Q: How does a small protein grip a surface where greasy side chains lie among charged groups and exposed backbone? Covering the greasy parts is favorable, but polar groups that lose their water need new partners. That is the problem at this site on a bacterial ArsR family transcriptional regulator.

The target sequence is: MTTPAPWTFLTNHTHVLLCLQRHPGDTLREVATRVGITERAVQRIVRDLEDAGVLTRERQGRRNTYRLQPSTPLRHPLEAHHTVGELLDLLR

The starting minibinder is: SLEDEDDDDDEDDEEEDLLISKAMLEKLHEELVRVGKRAAKKDPFIKRLVKAMTLDARLAVDFASPGTKKEVKRNLQNNIEFLEKIANQ

The predicted pose of the binder on its target:
Amino acid sequence: MTTPAPWTFLTNHTHVLLCLQRHPGDTLREVATRVGITERAVQRIVRDLEDAGVLTRERQGRRNTYRLQPSTPLRHPLEAHHTVGELLDLLR
Amino acid sequence: SLEDEDDDDDEDDEEEDLLISKAMLEKLHEELVRVGKRAAKKDPFIKRLVKAMTLDARLAVDFASPGTKKEVKRNLQNNIEFLEKIANQ
């Protein structure tokens, strides 16, 4: 039985994060297949997330793995401070 | 070793991304929150969905760069439209 894809309401940034949280050893091509977008789109999203400090790329042998930094704060609105981890926990 | 700088296949997307400012995305996020509060009053399960959607949008707006702003904008607009339909039921 195949579980339906995650809600389309979430951005692909979050889909990529969920994918890498669950499968940190995936190649970007594998991530693209799971999320259902092009590898180029995944590369752009991963670059966004690396630039923000949400992901750290680590090389293990010939492959890259990605470490999530769930304590990374979301940018501040005046009244709320939320982290990447808070979002991921809601989607558990 | 991501070398996106030499790839011109997506010229249309790049031009639209240059027209999409951070301020525009922030205004869409504010509208999502406003419509979401109205939709959330209809049903407790919608309230939980809206919480996830608004945090997801917060993340996307915070971290989007020129190469991804078009997708983020489209997602925000689609979600606002969806929540408007719920709020008006």

A: All structures and binding outcomes here are predictions, with no measurements behind them. The starting binder meets the target mainly through its third and fourth helices and the loop between them. Each variant changes the best design so far.

Q: Binder Arg58, in helix 3, rests against target Leu74, and binder Glu71, in helix 4, hydrogen-bonds to target Asn12. Is R58S/E71Y expected to enhance or reduce affinity?

A: It is expected to do neither, so the starting design stays. Ser58 touches target Leu74 and Glu79, Tyr71 has no steady partner, and binder Glu30 picks up target Leu78. The Asn12 bond may be dispensable, though the changes could offset each other.

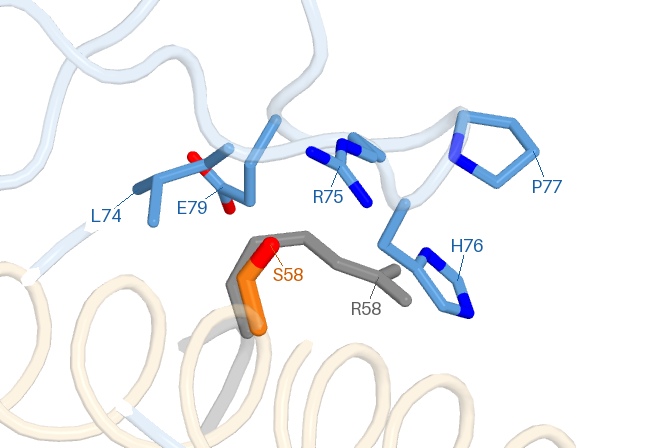
R58S near target Leu74, Arg75 and Glu79, with the old side chain gray, the new one orange and target residues blue. Each close-up shows one of several predicted models, with close polar atoms joined by dashes; the discussion ignores those that don't recur across predictions.

Q: In helix 3, binder Asp56 hydrogen-bonds to target Thr11 and Thr14, and binder Asp62 to the backbone of target Arg75. Should D56L/D62L go into affinity maturation?

A: No; it is predicted to undermine binding severely. No reliable bound arrangement emerges. Leucine side chains cannot make those hydrogen bonds, which probably matters, but neither change is tested alone.

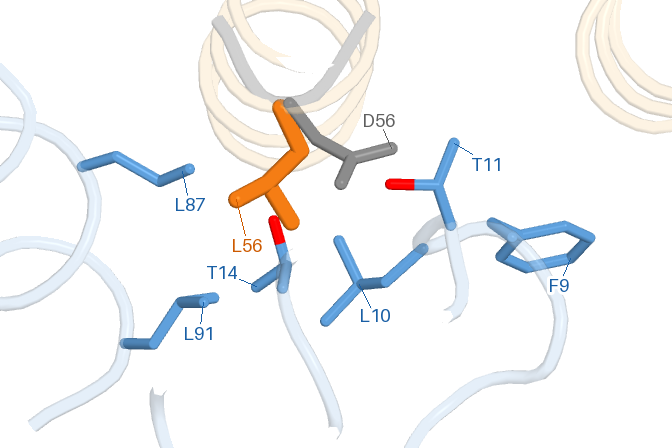
D56L, laid onto the earlier design's pose, near target Leu10, Thr11, Thr14 and Leu87.

Q: Binder Asp4, near the N-terminus, has no steady contact, while Ser65 in the binder's connecting loop hydrogen-bonds to target Asp48. Does D4E/S65D improve binding, or is it a liability?

A: It is a major predicted liability, leaving the binder's placement uncertain. The likelier culprit is Asp65, which would put a negative charge beside target Asp48.

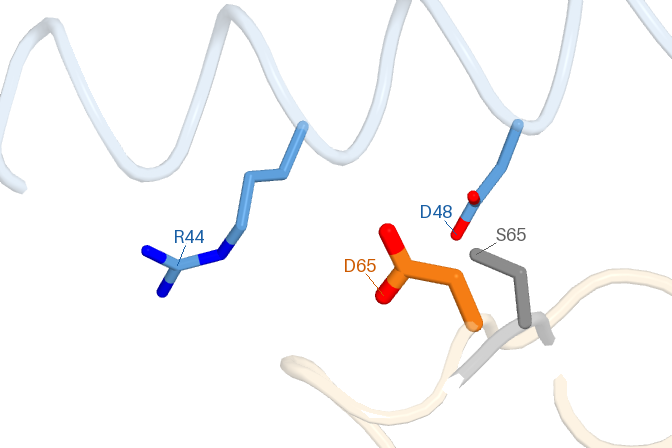
S65D with target Arg44 and Asp48.

Q: Binder Asp6 lies in the N-terminal loop without a steady partner, and binder Glu71 bonds to target Asn12. Is D6A/E71Q worse at binding than the best design so far?

A: No, it is predicted to be better, and both changes carry forward. Neither new residue holds a steady target contact, so the contacts don't explain the gain. Each change removes a negative charge from a very acidic binder, but neither can take the credit alone.

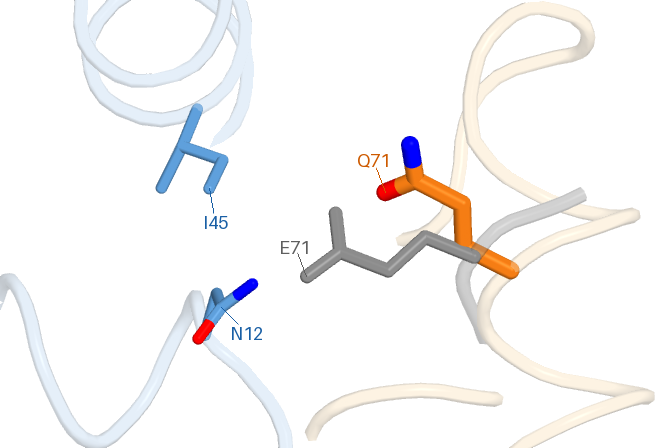
E71Q with target Asn12 and Ile45.

Q: Binder Asp56 lies against target Leu10 and Leu87 while bonding to target Thr11 and Thr14. Is the D56S variant predicted to be the better binder?

A: Yes, predicted better, and it becomes the best design so far. Ser56 keeps those partners and adds a bond from its own backbone to target Thr11. Binder Arg48 also gains target Leu90, and binder Ala60 gains target His13. A small hydroxyl probably satisfies the threonines without the cost of burying a charge beside leucines.

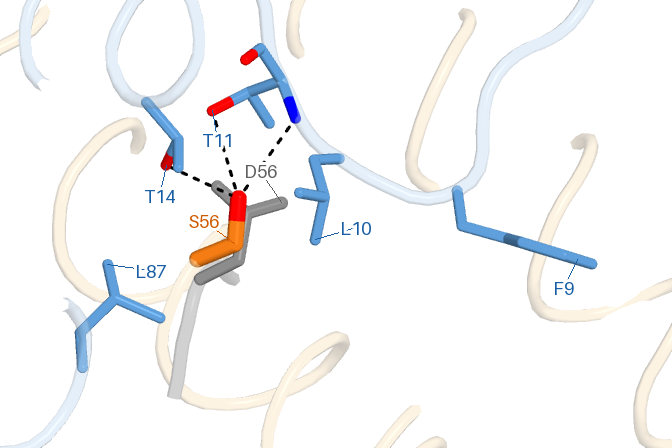
D56S with target Leu10, Thr11, Thr14 and Leu87.

Q: Binder Val72, in helix 4, only grazes target His13. Is V72L expected to raise or lower affinity?

A: It is expected to lower it, so valine stays. Leu72 reaches target Thr11, while binder Leu59 loses target Val84. The longer side chain may nudge the helices out of their fit.

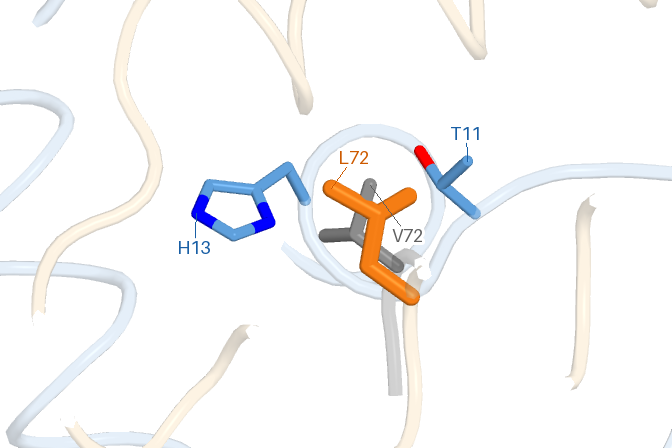
V72L with target Thr11 and His13.

Q: Ala64, in the binder's connecting loop, brushes target His13 and Asp48. Does A64H belong in an affinity-maturation round?

A: No; modelled binding falls sharply. His64 makes no more contact than alanine does. Despite some gains elsewhere, binder Thr68 loses its bond to target Asp48, and binder Leu59 loses target Val84. The loop seems to have little room for a ring here.

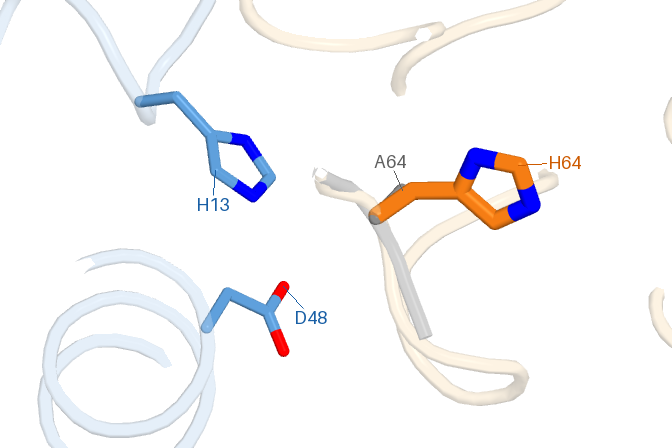
A64H with target His13 and Asp48.

Q: Binder Leu49, in helix 3, touches target Phe9. The binder's loop residue Thr68 sits against target His13, Arg44 and Ile45 and bonds to target Asp48. Is L49I/T68R a help or a liability?

A: It is a serious predicted liability. Ile49 keeps the Phe9 contact, but Arg68 gives up the Asp48 bond and brings its positive charge close to target Arg44. Repulsion and bulk plausibly both contribute.

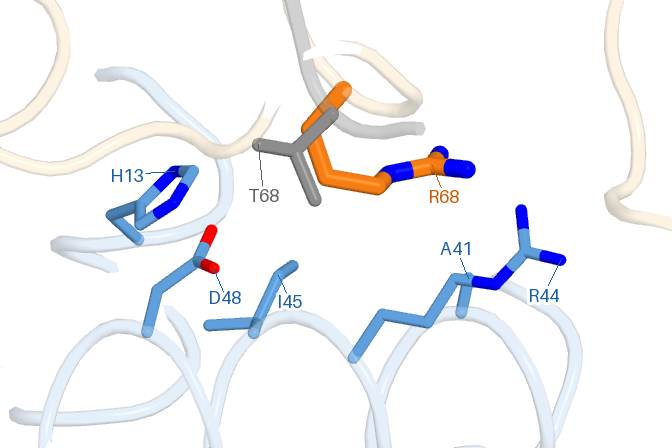
T68R with target His13, Arg44, Ile45 and Asp48.

Q: Binder Asp62 bonds to the backbone of target Arg75, and the binder's loop residue Gly67 just skims target Arg44. Does D62E/G67I bind worse than the best design so far?

A: No, they are predicted to be comparable, and neither change is kept. Glu62 loses the bond and scarcely reaches target Arg75, while Ile67 settles against target Arg44. A loss and a gain may cancel, or both may matter little.

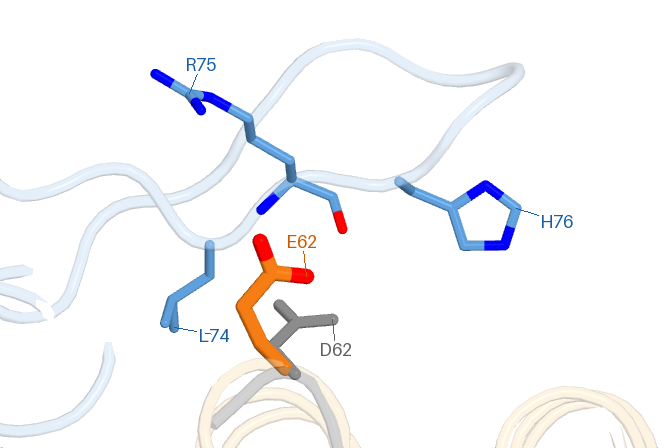
D62E with target Leu74, Arg75 and His76.

Q: Binder Ala60, in helix 3, nestles against target Thr11 and His13. Is A60L predicted to give the better binder?

A: No, predicted far worse, with no dependable docking. Alanine's methyl group probably fills the available space, so leucine would hold the helix away from the target.

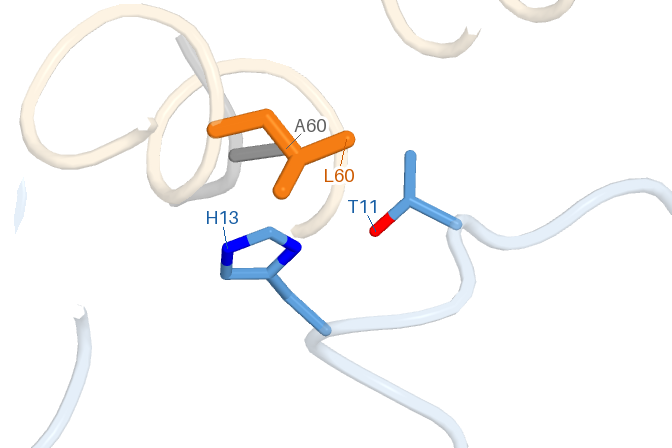
A60L with target Thr11 and His13.

Q: Binder Thr68 contacts both Arg44 and Asp48 on the target. Is T68K expected to be affinity-enhancing or affinity-reducing?

A: It is expected to be strongly reducing, and the complex has no trustworthy geometry. Lysine could in principle pair with target Asp48, but, like arginine, it is probably too long for this spot and unwelcome beside target Arg44.

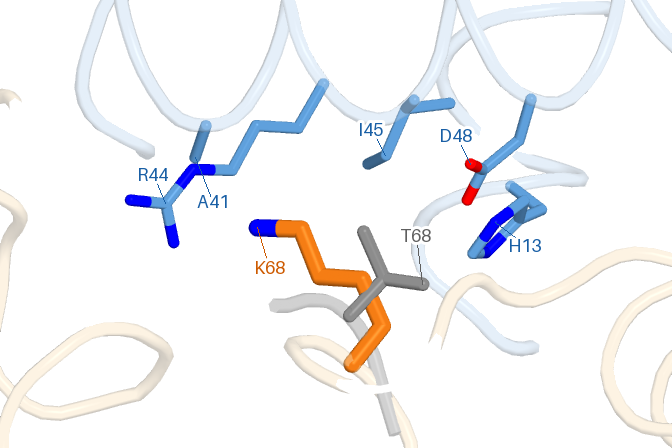
T68K with target His13, Arg44 and Asp48.

Q: Binder Met53, in helix 3, leans on target Phe9, and binder Thr68 still bonds to target Asp48. Should M53I/T68Y go forward for maturation?

A: No; it is predicted to weaken binding. Ile53 keeps target Phe9, and Tyr68 trades the Asp48 bond for one to the backbone of target Ala41. Binder Ser56, Leu59 and Ala60 all lose contacts, suggesting that accommodating the ring disturbs helix 3, though Ile53 may contribute.

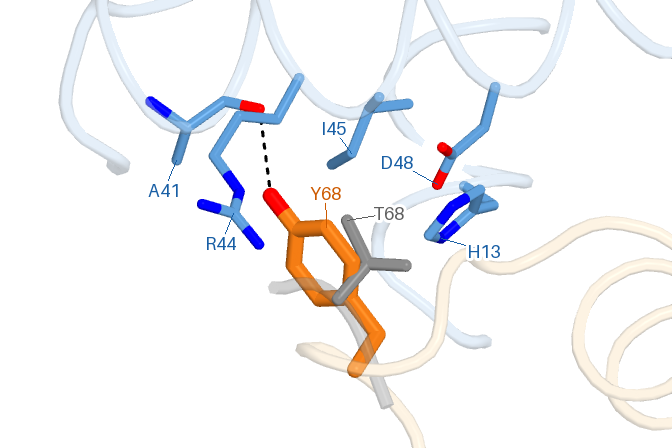
T68Y with target His13, Ala41, Arg44 and Ile45.

Q: Binder Ala64 lightly touches target His13 and Asp48, and binder Ser65 bonds to that aspartate. Does A64G/S65G improve binding or hinder it?

A: It improves predicted binding, and both changes carry forward. Gly64 stays in light contact, and Gly65 bonds to target Asp48 through its backbone. Binder Asp10 gains target Thr38, and binder Asn75 bonds to the backbone of target Phe9, although binder Thr68 lets go of target Arg44 and Asp48. Glycine allows backbone angles that other residues disfavor, so the pair may let the loop turn more comfortably.

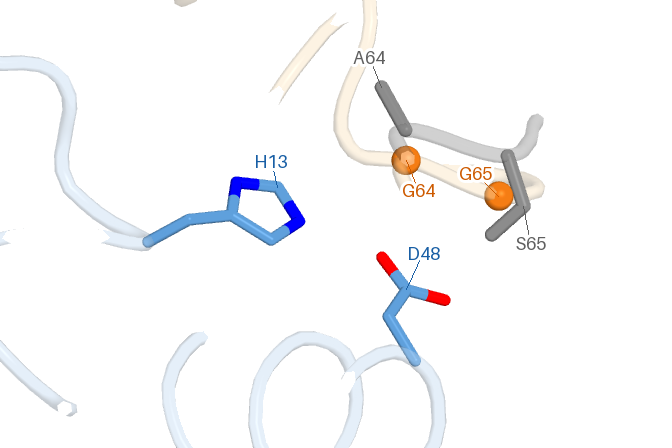
A64G/S65G with target His13 and Asp48.

Q: Binder Gly65 now bonds to target Asp48, and binder Gly67 grazes target Arg44. Is G65H/G67W a poorer binder than the best design so far?

A: Yes, it is predicted to be far poorer. Both rings lie against target Arg44 and the Asp48 bond survives, but binder Asp10 loses its salt bridge to that arginine and its hold on target Thr38. The rings may displace a better partner while restricting the loop.

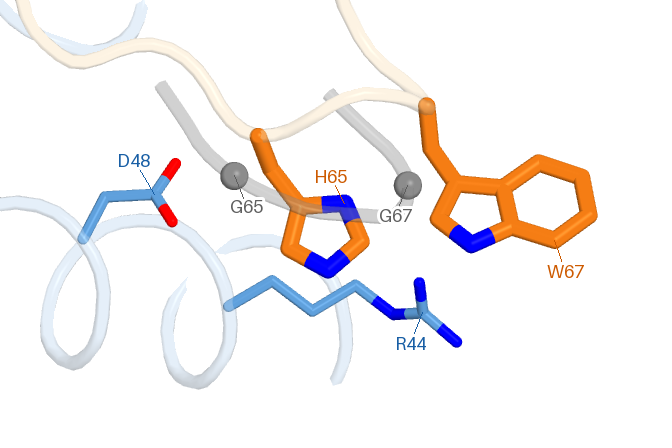
G65H/G67W with target Arg44 and Asp48.

Q: In helix 3, binder Leu55 touches target Leu74, His82, Glu86 and Leu87, and binder Phe63 covers target Ala52, Val54, Thr72 and Leu74. Is L55K/F63L predicted to be the better binder?

A: No, predicted much worse, without a well-defined complex. Lysine puts a charge into a largely greasy patch, and leucine covers less than phenylalanine. Either could be responsible.

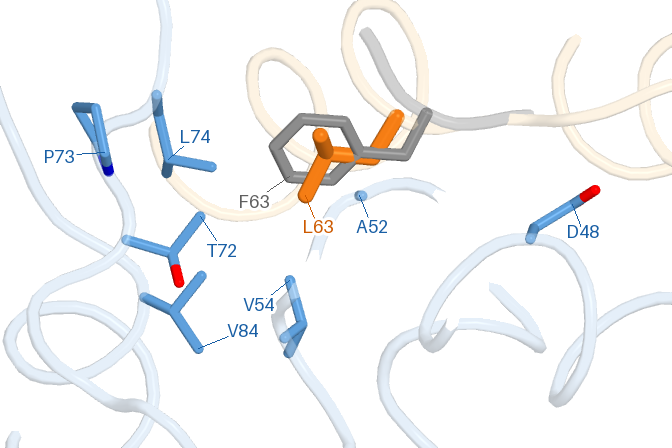
F63L, laid onto the earlier design's pose, near target Ala52, Val54, Thr72 and Leu74.

Q: Binder Leu59, in helix 3, meets target His13, Leu74 and Val84, and binder Thr68 now touches only that histidine. Is L59I/T68N expected to strengthen or weaken affinity?

A: It is expected to weaken it greatly. Ile59 touches target Val84 and Leu87 but leaves His13 and Leu74, while Asn68 restores a bond to target Asp48. Isoleucine branches closer to the backbone and may fit this patch poorly, though the two effects cannot be separated.

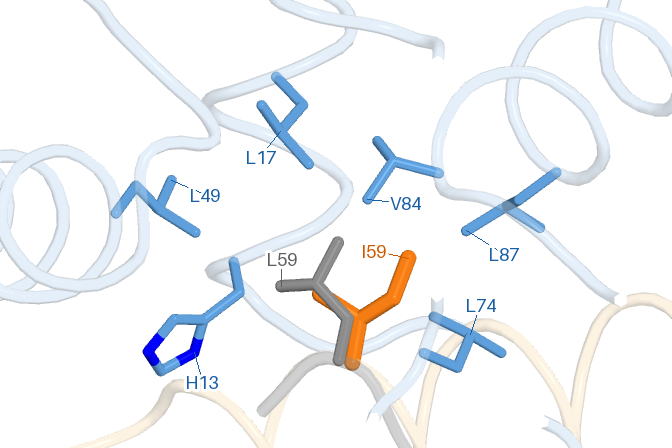
L59I with target His13, Leu74, Val84 and Leu87.

Q: Binder Gly67 skims target Arg44, and binder Asn79, in helix 4, touches target Phe9 and bonds to its backbone. Should G67T/N79Y join an affinity-maturation round?

A: No; computed binding is far worse. Tyr79 makes extensive contact along target Trp7 to Thr11, and Thr67 meets target Arg44. However, binder Asp10 loses target Thr38, and binder Glu14 no longer lies against target Arg44. Those losses may matter, but the contacts don't readily explain so large a drop.

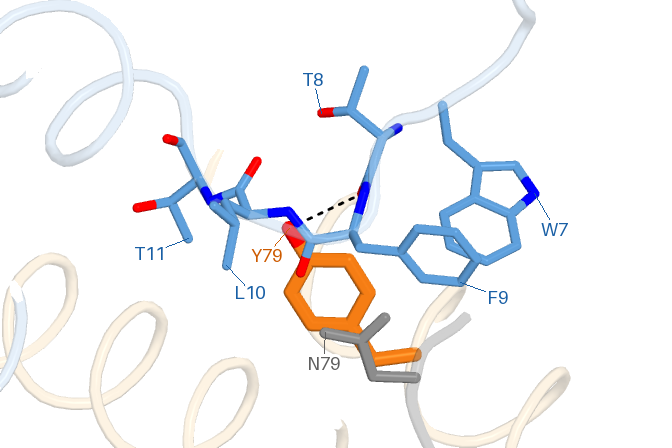
N79Y with target Trp7, Thr8, Phe9, Leu10 and Thr11.

Q: Binder Ser56 bonds to target Thr11 and Thr14, and binder Gln71 now rests on target Asn12. Is S56E/Q71E an improvement or a liability?

A: It is a severe predicted liability, and no convincing bound position emerges. Glutamate is probably too long and too charged for position 56, and the charge restored at 71 may add to the cost.

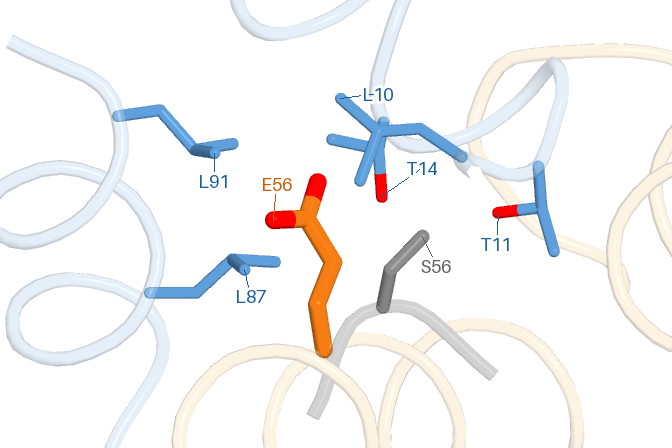
S56E, laid onto the earlier design's pose, near target Leu10, Thr11, Thr14 and Leu87.

Q: Which design comes out best overall?

A: The one carrying D6A/D56S/A64G/S65G/E71Q. It is predicted to bind far better than the start, with a confidently modelled interface.

Its sequence is: SLEDEADDDDEDDEEEDLLISKAMLEKLHEELVRVGKRAAKKDPFIKRLVKAMTLSARLAVDFGGPGTKKQVKRNLQNNIEFLEKIANQ

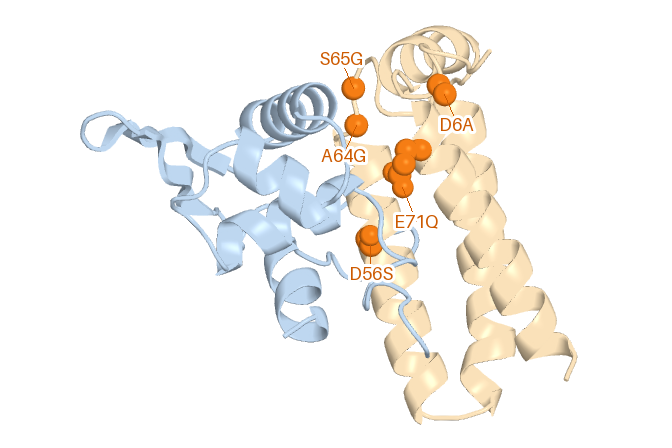
The whole final complex, with the target pale blue, the binder pale orange and side chains that differ from the start as orange spheres.

Q: What does this target want from a binder?

A: The predictions favor a closely fitted hydrophobic face on helix 3. Binder Leu55, Leu59 and Phe63 cover the patch around target Leu74, with a small alanine at binder position 60. Position 56 does best with serine, a small, neutral hydrogen-bonding partner for target Thr11 and Thr14. Binder Met53 and Phe82 contact target Phe9, while binder Asn75 and Asn79 bond to its backbone.

They also favor glycines together at binder positions 64 and 65, threonine at 68, valine at 72 and, less certainly, neutral glutamine at 71. The binder's acidic Asp10 and Glu14 pair with target Arg44.

They disfavor bulk at binder positions 60 and 64, long or positive side chains at 68, and probably a negative charge facing target Asp48 or a charge within the greasy face. Extra contacts alone are a poor guide here, since every predicted gain comes from side chains of similar or smaller size.